The target is the hydroxymyristoyl-ACP dehydratase of Aquimarina.

Target sequence: MTTLSILKELPYQKPFLFVDRIIHVNEQQITGTYTFLEDEYFYKGHQKKEPVTPGFILIECMSQIGLVSLGIYLFRNELRDEPLGVAITDTNIHFYTSVLPGEKVTVISDKEYFKFNILKCKMVMYDSKQNLIAKGTITAKLTP

Starting binder sequence: RYENLDVSTVARIAEEFKRQGQEQIYRLFLEFMETYRGLSPEDRRLLFMLFLSFVERHFGVKFN

Modelled complex:
């Protein structure tokens, strides 16, 4: 399964898609990127303050790259009639720095646990200068 | 899909999360509201739908 085919299987579309590229993937780790554009709709309403990317959107980006995309890869050899089911059961993410309009983020996700179709991933998000933006874990039940 | 829900309903749910000690989702809701309030009506709808989907997916809340 190619990194491009993972992108094609993601069940998201703009403006709810927060994955640009999958850089590397194997049985243990996935790395992907997304650039928050300066003209994203959620920056437009800030009359006098510098807008920041809402934390829940950062978590969604981390989830799409670090868990859902890795899950698609882990089930790459199983035939399916429907998209991979993903039911998140736990989310614990801590924030360290803000993401501004125009910034590119990199998400690195390590598989901590994958048994009984339960996938737990430890994730970090970095900016282009390798500063830590966010870190934590997301766990989901996958339905192939 | 959640077009008929309003922000006051979501605010009551967020307060319930705070009462239950789920401080992280409450803080995420407050940040969402700060962004939401500054948007046009069309963009508000988009952000609201994204936030509802996020809460449902990550915290198991069902909105009907």
């Amino acid at each position: 399964m190619t990194t491009l085919s993972i992108l094609k299987e993601l069940p998201y579309q703009k403006p709810f898609l927060f994955v640009d590229r999958i850089i590397h993937v194997n049985e243990q780790q996935i790395t992907g990127t997304y650039t928050f554009l300066e003209d994203e709709y959620f920056y437009k309403g800030h009359q006098k303050k510098e807008p920041v990317t809402p934390g829940f959107i950062l978590i969604e980006c981390m989830s799409q790259i670090g868990l859902v995309s890795l899950g698609i890869y882990l089930f790459r050899n199983e035939l399916r009639d429907e998209p991979l089911g993903v039911a998140i059961t736990d989310t614990n993410i801590h924030f360290y720095t803000s993401v501004l309009p125009g910034e590119k983020v990199t998400v690195i996700s390590d598989k901590e646990y994958f048994k009984f179709n339960i996938l737990k991933c430890k994730m970090v998000m970095y900016d282009s200068k390798q500063n830590l933006i966010a870190k934590g874990t997301i766990t989901a039940k996958l339905t192939p | 899909r959640y077009e008929n829900l309003d922000v006051s309903t979501v605010a009551r749910i967020a307060e319930e999360f705070k009462r239950q000690g789920q401080e992280q989702i409450y803080r995420l809701f407050l940040e969402f509201m700060e962004t939401y309030r500054g948007l046009s009506p069309e963009d508000r709808r988009l952000l609201f739908m994204l936030f509802l989907s996020f809460v449902e997916r990550h915290f198991g809340v069902k909105f009907n």

Every structure and outcome here comes from a structure prediction model, and no binding was measured.

## Variant 1: L46→I

Q: What happens with L46→I, an exchange of isomers in the binder's third helix?

A: The variant is predicted to bind far worse. In the starting design, L46 lies against the target's P15 and Y41, whereas with isoleucine the model cannot place the binder reliably. The two side chains are equally large and nonpolar, but isoleucine branches right beside the backbone and is less comfortable in a helix. Shape may therefore matter here. The starting design remains the running best.

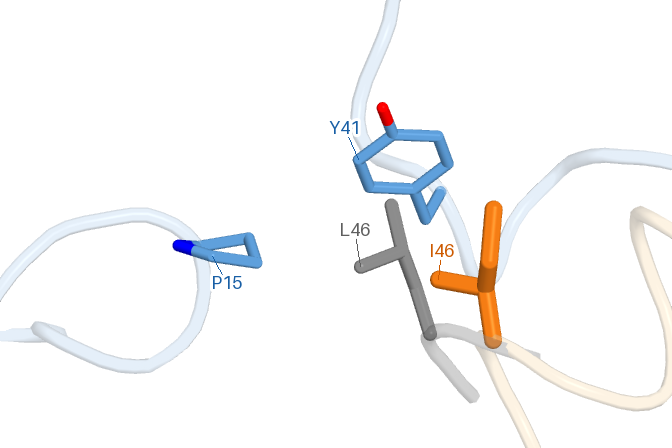
L46→I near the target's P15 and Y41, with the old side chain in gray, the new one in orange and target residues in blue. Each close-up shows one of several predicted models, with close polar atoms joined by dashes; the description keeps to bonds found in a majority of the models.

## Variant 2: F54→H

Q: How does the binder respond to F54→H, a different ring further along the same helix?

A: It ranks far worse, and the edit is dropped. The binder's F54 rests on the target's F56 and I59, both hydrophobic. With histidine there is no dependable arrangement of the complex to inspect. Its ring carries nitrogens that prefer water or hydrogen-bond partners, so a plausible inference is that it is too polar for this patch.

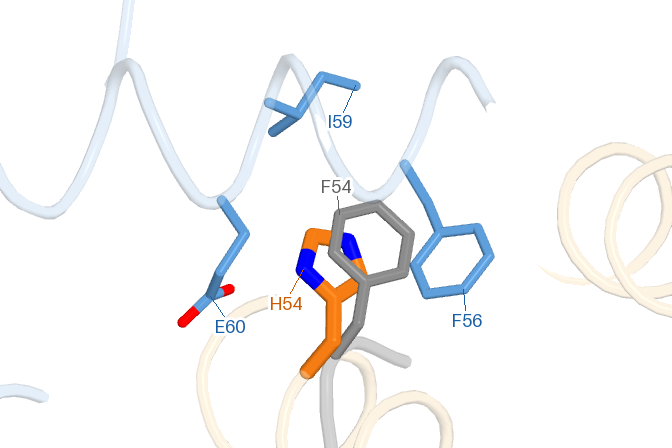
F54→H beside the target's F56, I59 and E60.

## Variant 3: L47→I

Q: What does L47→I, also in the third helix, do to the design?

A: This edit is predicted to impair binding. The binder's L47 touches the target's Y41 and F56, and isoleucine keeps both while adding F42. Around it, the binder's T35 leaves the target's F42 and P54, and its L39 moves from F42 to G45. The binder also gains a contact from L28 to the target's I59 and a hydrogen bond from Y36 to the F42 backbone. The branched side chain may seat the neighbouring helix less well, although these mixed changes do not settle the cause. Leucine stays.

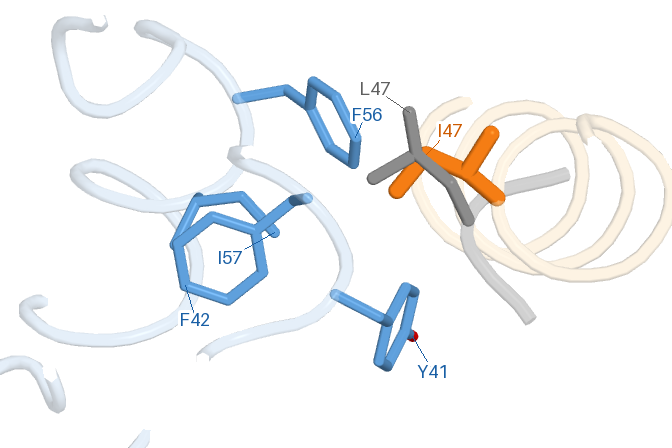
L47→I among the target's Y41, F42, F56 and I57.

## Variant 4: L47→F

Q: And L47→F, which puts an aromatic ring in that position?

A: The variant ranks about level with the running best. Phenylalanine retains the target's Y41 and F56 and extends to F42 and P54. Meanwhile the binder's T35 gives up P54, its L39 gives up F42, and both now meet the target's G45. The ring seems to take over surface that its neighbours were already covering, which could explain the even result. The edit is not kept.

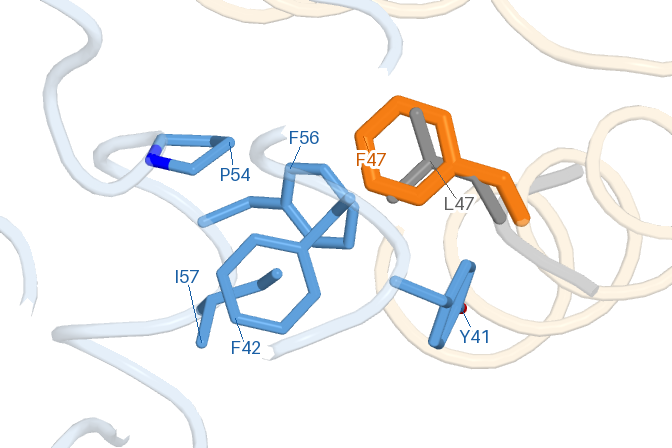
L47→F with the target's Y41, F42, P54, F56 and I57.

## Variant 5: F54→I

Q: What follows from F54→I, replacing a ring with a branched aliphatic side chain?

A: Predicted binding is essentially unchanged. Isoleucine holds on to the target's F56 but loses I59, which the binder's L28 now reaches. The binder's Q24 gains a hydrogen bond to the target's T91 backbone, its T35 trades F42 and P54 for H46, and its L39 leaves F42. Taken with the histidine result, this suggests that position 54 needs nonpolar character more than it needs a ring. The running best keeps F54.

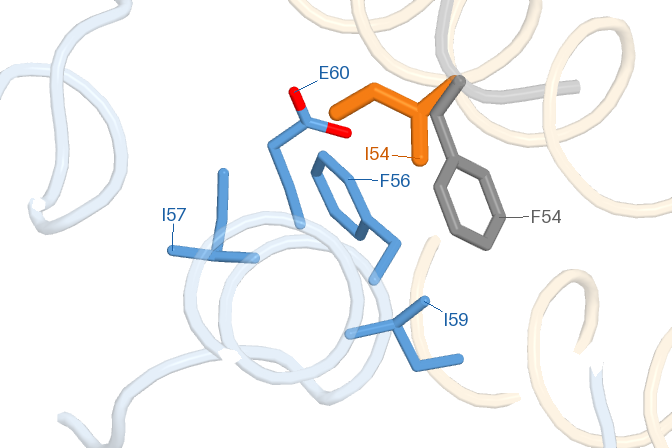
F54→I alongside the target's F56, I57, I59 and E60.

## Variant 6: T35→K

Q: How does T35→K, in the binder's second helix, turn out?

A: The modelled interface deteriorates sharply. T35 sits against the target's F42 and P54, and once it becomes lysine the binder's placement is uncertain. A long, charged side chain is probably a poor match for a snug site between an aromatic ring and a proline, where it could lose water without finding a countercharge. The edit is discarded.

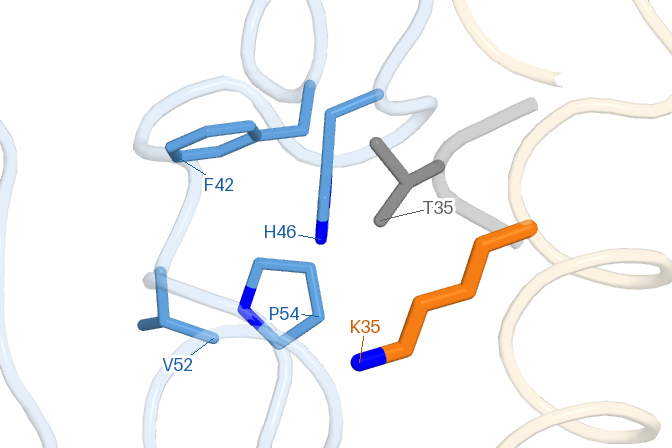
T35→K near the target's F42, H46, V52 and P54.

## Variant 7: F51→M

Q: What is the effect of F51→M, in the middle of the third helix?

A: By the score, the variant is far inferior. The binder's F51 contacts the target's F56, and with methionine the model finds no convincing way to dock the binder. Methionine is hydrophobic but flexible, and it lacks the broad, flat face that a ring can offer another ring. That difference may account for the result. F51 is retained.

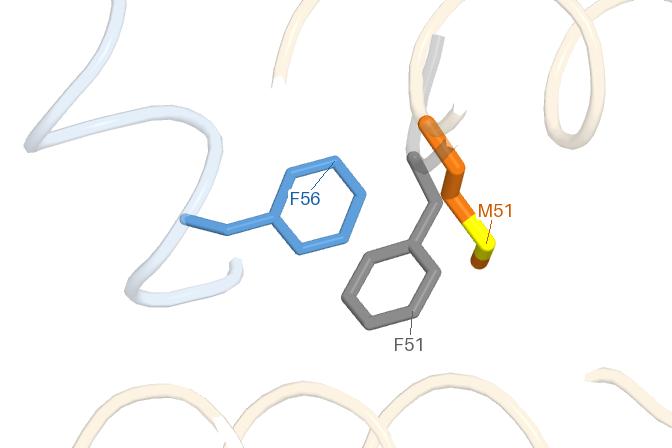
F51→M next to the target's F56.

## Variant 8: L5→I

Q: What comes of L5→I, in the loop near the binder's N-terminus?

A: The binder is predicted to bind better. Neither leucine nor isoleucine makes a lasting contact with the target from this position. The gains lie elsewhere: the binder's L28 reaches the target's I59, and the backbone of its G38 hydrogen-bonds to the target's H46. The edit might adjust how the binder's own helices sit together, but the contacts do not reveal how. L5→I is carried forward in the new running best.

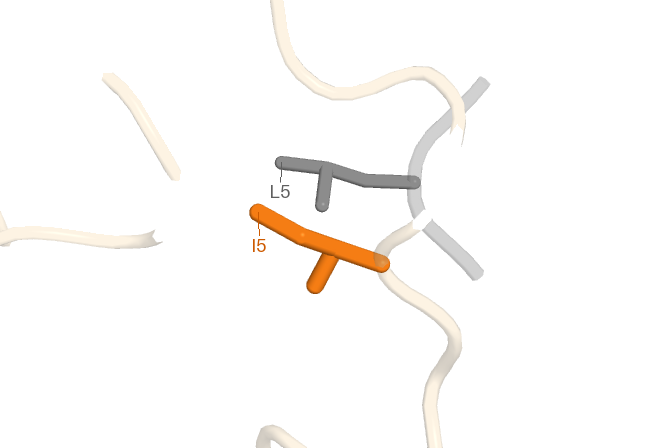
L5→I, with no target residue close enough to be drawn.

## Variant 9: L46→F

Q: With I5 in place, how does L46→F fare?

A: It ranks far below the running best. The binder's L46 here touches the target's Y41, and one might imagine a phenylalanine pairing with that tyrosine, but the prediction yields no trustworthy complex. Both an isomer and a larger ring have now fared badly at this position, which suggests a preference for leucine's particular shape. L46 stays.

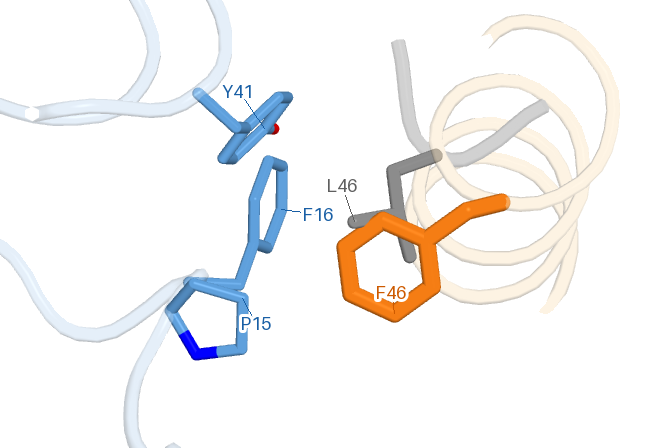
L46→F by the target's P15, F16 and Y41.

## Variant 10: L47→F

Q: What does L47→F do now that the binder carries L5→I?

A: Once more, the ranking hardly moves. The ring again adds the target's F42 and P54 to leucine's Y41 and F56, and the binder's L39 gains G45. In exchange, the binder's T35 loses P54, its L28 loses F95, and its G38 loses a backbone-to-backbone hydrogen bond with the target's H46. In both backgrounds, wider contact at position 47 comes with losses elsewhere. The running best is unchanged.

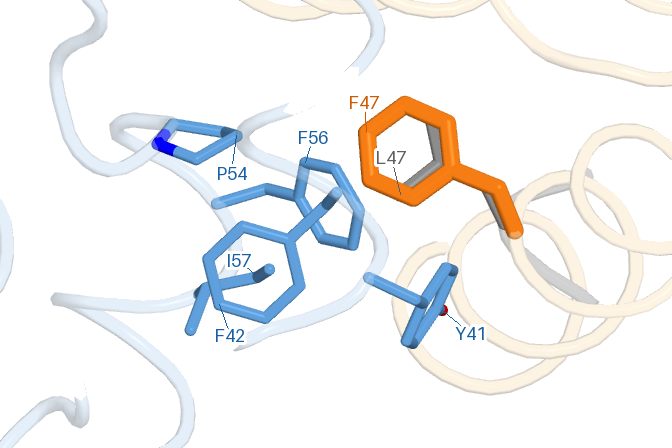
L47→F in the I5 binder, with the target's Y41, F42, P54, F56 and I57.

## Variant 11: L47→N

Q: What about L47→N, a polar side chain of roughly leucine's shape?

A: The edit is predicted to impair binding severely. Asparagine hydrogen-bonds to the backbone of the target's Y41 and touches F42, but gives up leucine's nonpolar contacts with Y41 and F56. The binder's E31 loses both P54 and its hydrogen bond to the G55 backbone, and its T35 loses F42. New contacts from the binder's L39, S53 and F54, to the target's G45, F16 and E60 respectively, do not compensate. A hydrogen bond is apparently poor payment for hydrophobic cover over these aromatic residues. L47 remains.

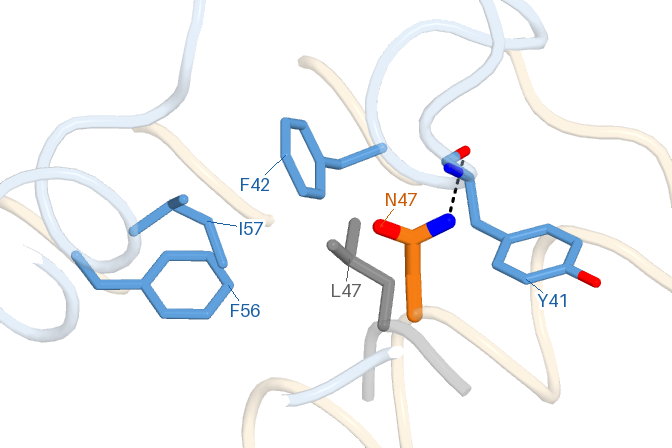
L47→N among the target's Y41, F42, F56 and I57.

## Variant 12: T35→V

Q: How does the design respond to T35→V, which swaps a hydroxyl for a methyl group?

A: The modelled interface improves. Threonine lay against the target's F42 and P54, yet valine only grazes them, and the hydrogen bonds from the binder's G38 backbone to the target's H46 disappear. The contacts therefore do not explain the gain. Considering lysine as well, one possibility is that a compact, nonpolar side chain is easiest to accommodate beside this hydrophobic surface. T35→V joins L5→I in the running best.

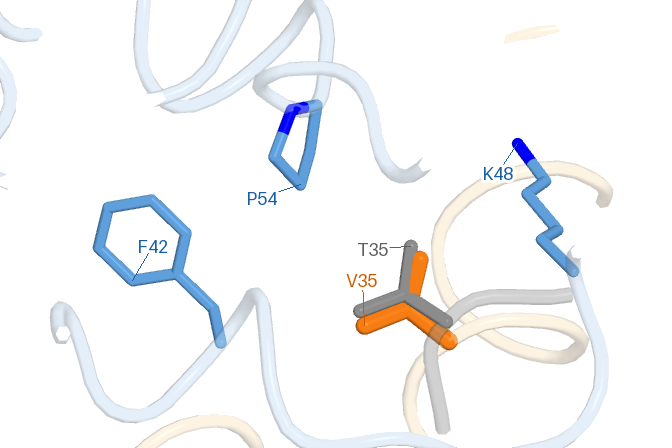
T35→V near the target's F42, K48 and P54.

## Variant 13: L50→F

Q: What does L50→F, a larger side chain in the third helix, bring?

A: The variant is predicted to bind about as well as the running best. The binder's L50 already meets the target's F16, F18, F56 and I57. Phenylalanine keeps them all and adds E60, while the binder's E31 gains F56 and its L39 gains G45. There seems to be room for a ring, but leucine may already cover the useful hydrophobic surface. The edit is left out.

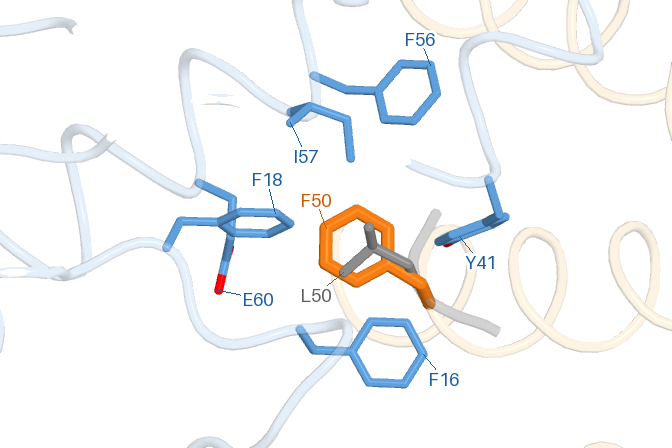
L50→F with the target's F16, F18, Y41, F56, I57 and E60.

## Variant 14: F51→G

Q: What happens when F51→G removes a side chain altogether?

A: The design ranks far worse. Glycine has nothing with which to replace the ring's contact with the target's F56, and the model no longer settles on a position for the binder. Glycine also tends to loosen helices, so lost packing and a less stable third helix could both contribute. The edit is set aside.

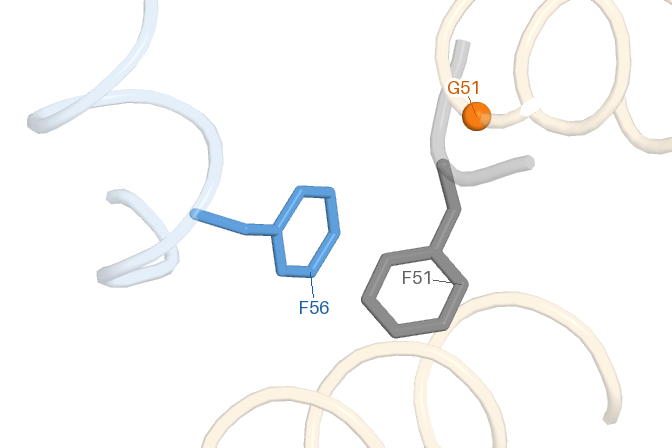
F51→G opposite the target's F56.

## Variant 15: V10→L

Q: Where does V10→L, in the binder's first helix, leave the design?

A: It is far inferior to the running best by the score. Position 10 has no persistent contact with the target as either valine or leucine. The only contact change is that the binder's L39 gains the target's G45, which does not account for the drop. The larger side chain may disturb the binder's own packing, though that is conjecture. V10 is kept.

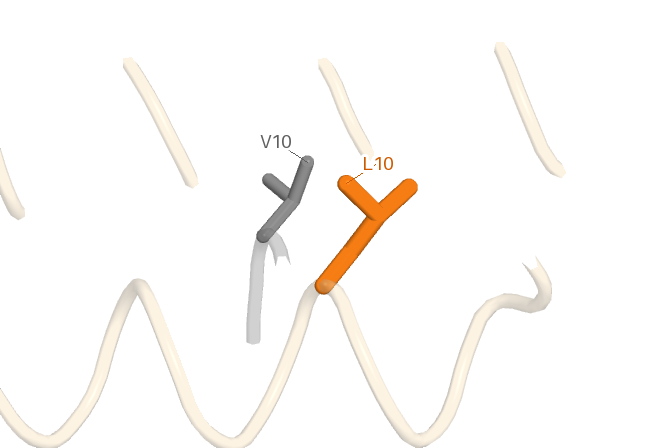
V10→L, with the old binder laid onto the new pose and no target residue near enough to be drawn.

## Variant 16: F51→L

Q: How does F51→L, a bulky aliphatic replacement, compare?

A: This variant is predicted to bind much worse. The binder's F51 lay against the target's F56, and leucine leaves the docking in doubt. Since leucine is both hydrophobic and well suited to helices, those properties alone appear insufficient. As with methionine and glycine, the likely deficit is the size or flat shape of the ring. The running best stands.

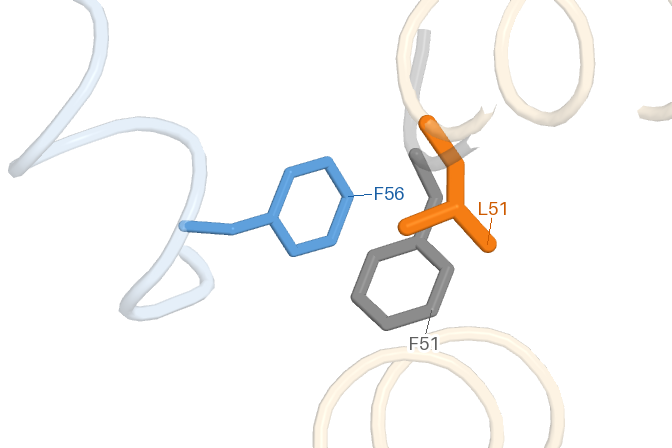
F51→L beside the target's F56.

## Variant 17: L28→K

Q: What is the result of L28→K, in the second helix?

A: The modelled interface deteriorates greatly. The binder's L28 nestles against the target's G55, I59 and F95, and with lysine no reliable binding arrangement emerges. None of those target residues offers a negative charge, so burying an ammonium group among them would probably be costly. Leucine is retained.

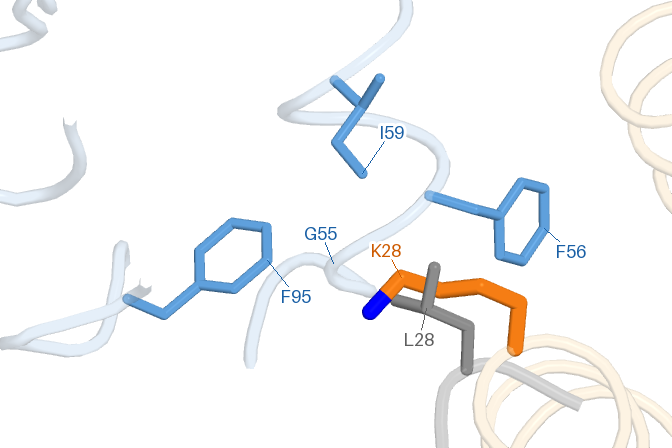
L28→K among the target's G55, F56, I59 and F95.

## Variant 18: F51→A

Q: What does F51→A, leaving just a methyl group, do?

A: The variant ranks far worse and is not adopted. Alanine is probably too short to reproduce the binder's F51 contact with the target's F56, and the model cannot locate the binder with any certainty. Alanine favors helices, so the flexibility of glycine cannot be the whole story at this position. Every replacement tried lacks the ring, which may serve the interface, the binder's own core, or both.

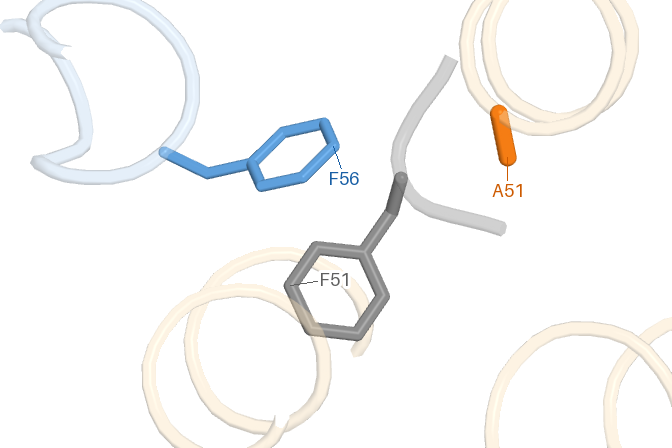
F51→A facing the target's F56.

## The resulting design and what the target favors

The best design overall carries L5→I/T35→V. It ranks far better than the starting design, and its interface is predicted with confidence.

Final binder sequence: RYENIDVSTVARIAEEFKRQGQEQIYRLFLEFMEVYRGLSPEDRRLLFMLFLSFVERHFGVKFN

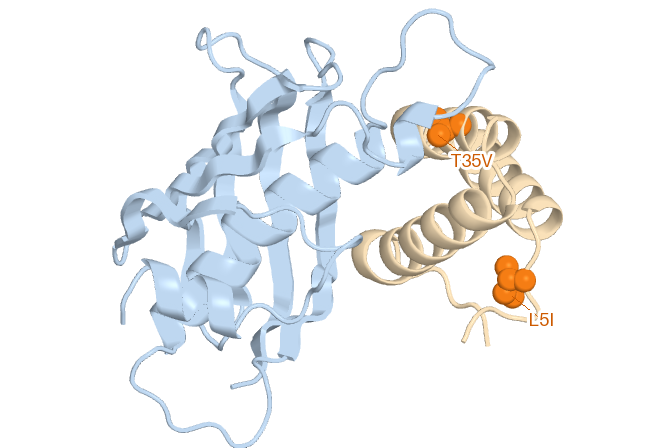
The whole final complex, with the target in pale blue, the binder in pale orange and the edited side chains I5 and V35 as orange spheres.

The predictions favor a largely hydrophobic binder face centred on the target's F56, which is met by the binder's F32, L47, L50, F51 and F54. On one side, the binder's D43, L46 and L47 cover the target's Y41. On the other, its L28 meets G55, I59 and F95. Polar links complete the modelled interface: the binder's E31 hydrogen-bonds to the target's G55 backbone, R57 forms a salt bridge with E60, and H58 hydrogen-bonds to T91. These links were never edited, so their importance is untested.

Among the side chains tried, the predictions favor phenylalanine at binder position 51 and leucine at 46 and 28. Positions 47 and 50 accept leucine or phenylalanine, and 54 accepts phenylalanine or isoleucine. Position 35 does best with a small, nonpolar valine. Away from the target, isoleucine is preferred at 5 and valine at 10, for reasons the contacts do not show.

The predictions argue against lysine at 28 or 35, polar residues at 47 or 54, isoleucine at 46 or 47, phenylalanine at 46, and removing the ring at 51. They also warn against judging an edit by added contacts alone, since wider contact repeatedly brings no predicted gain in binding.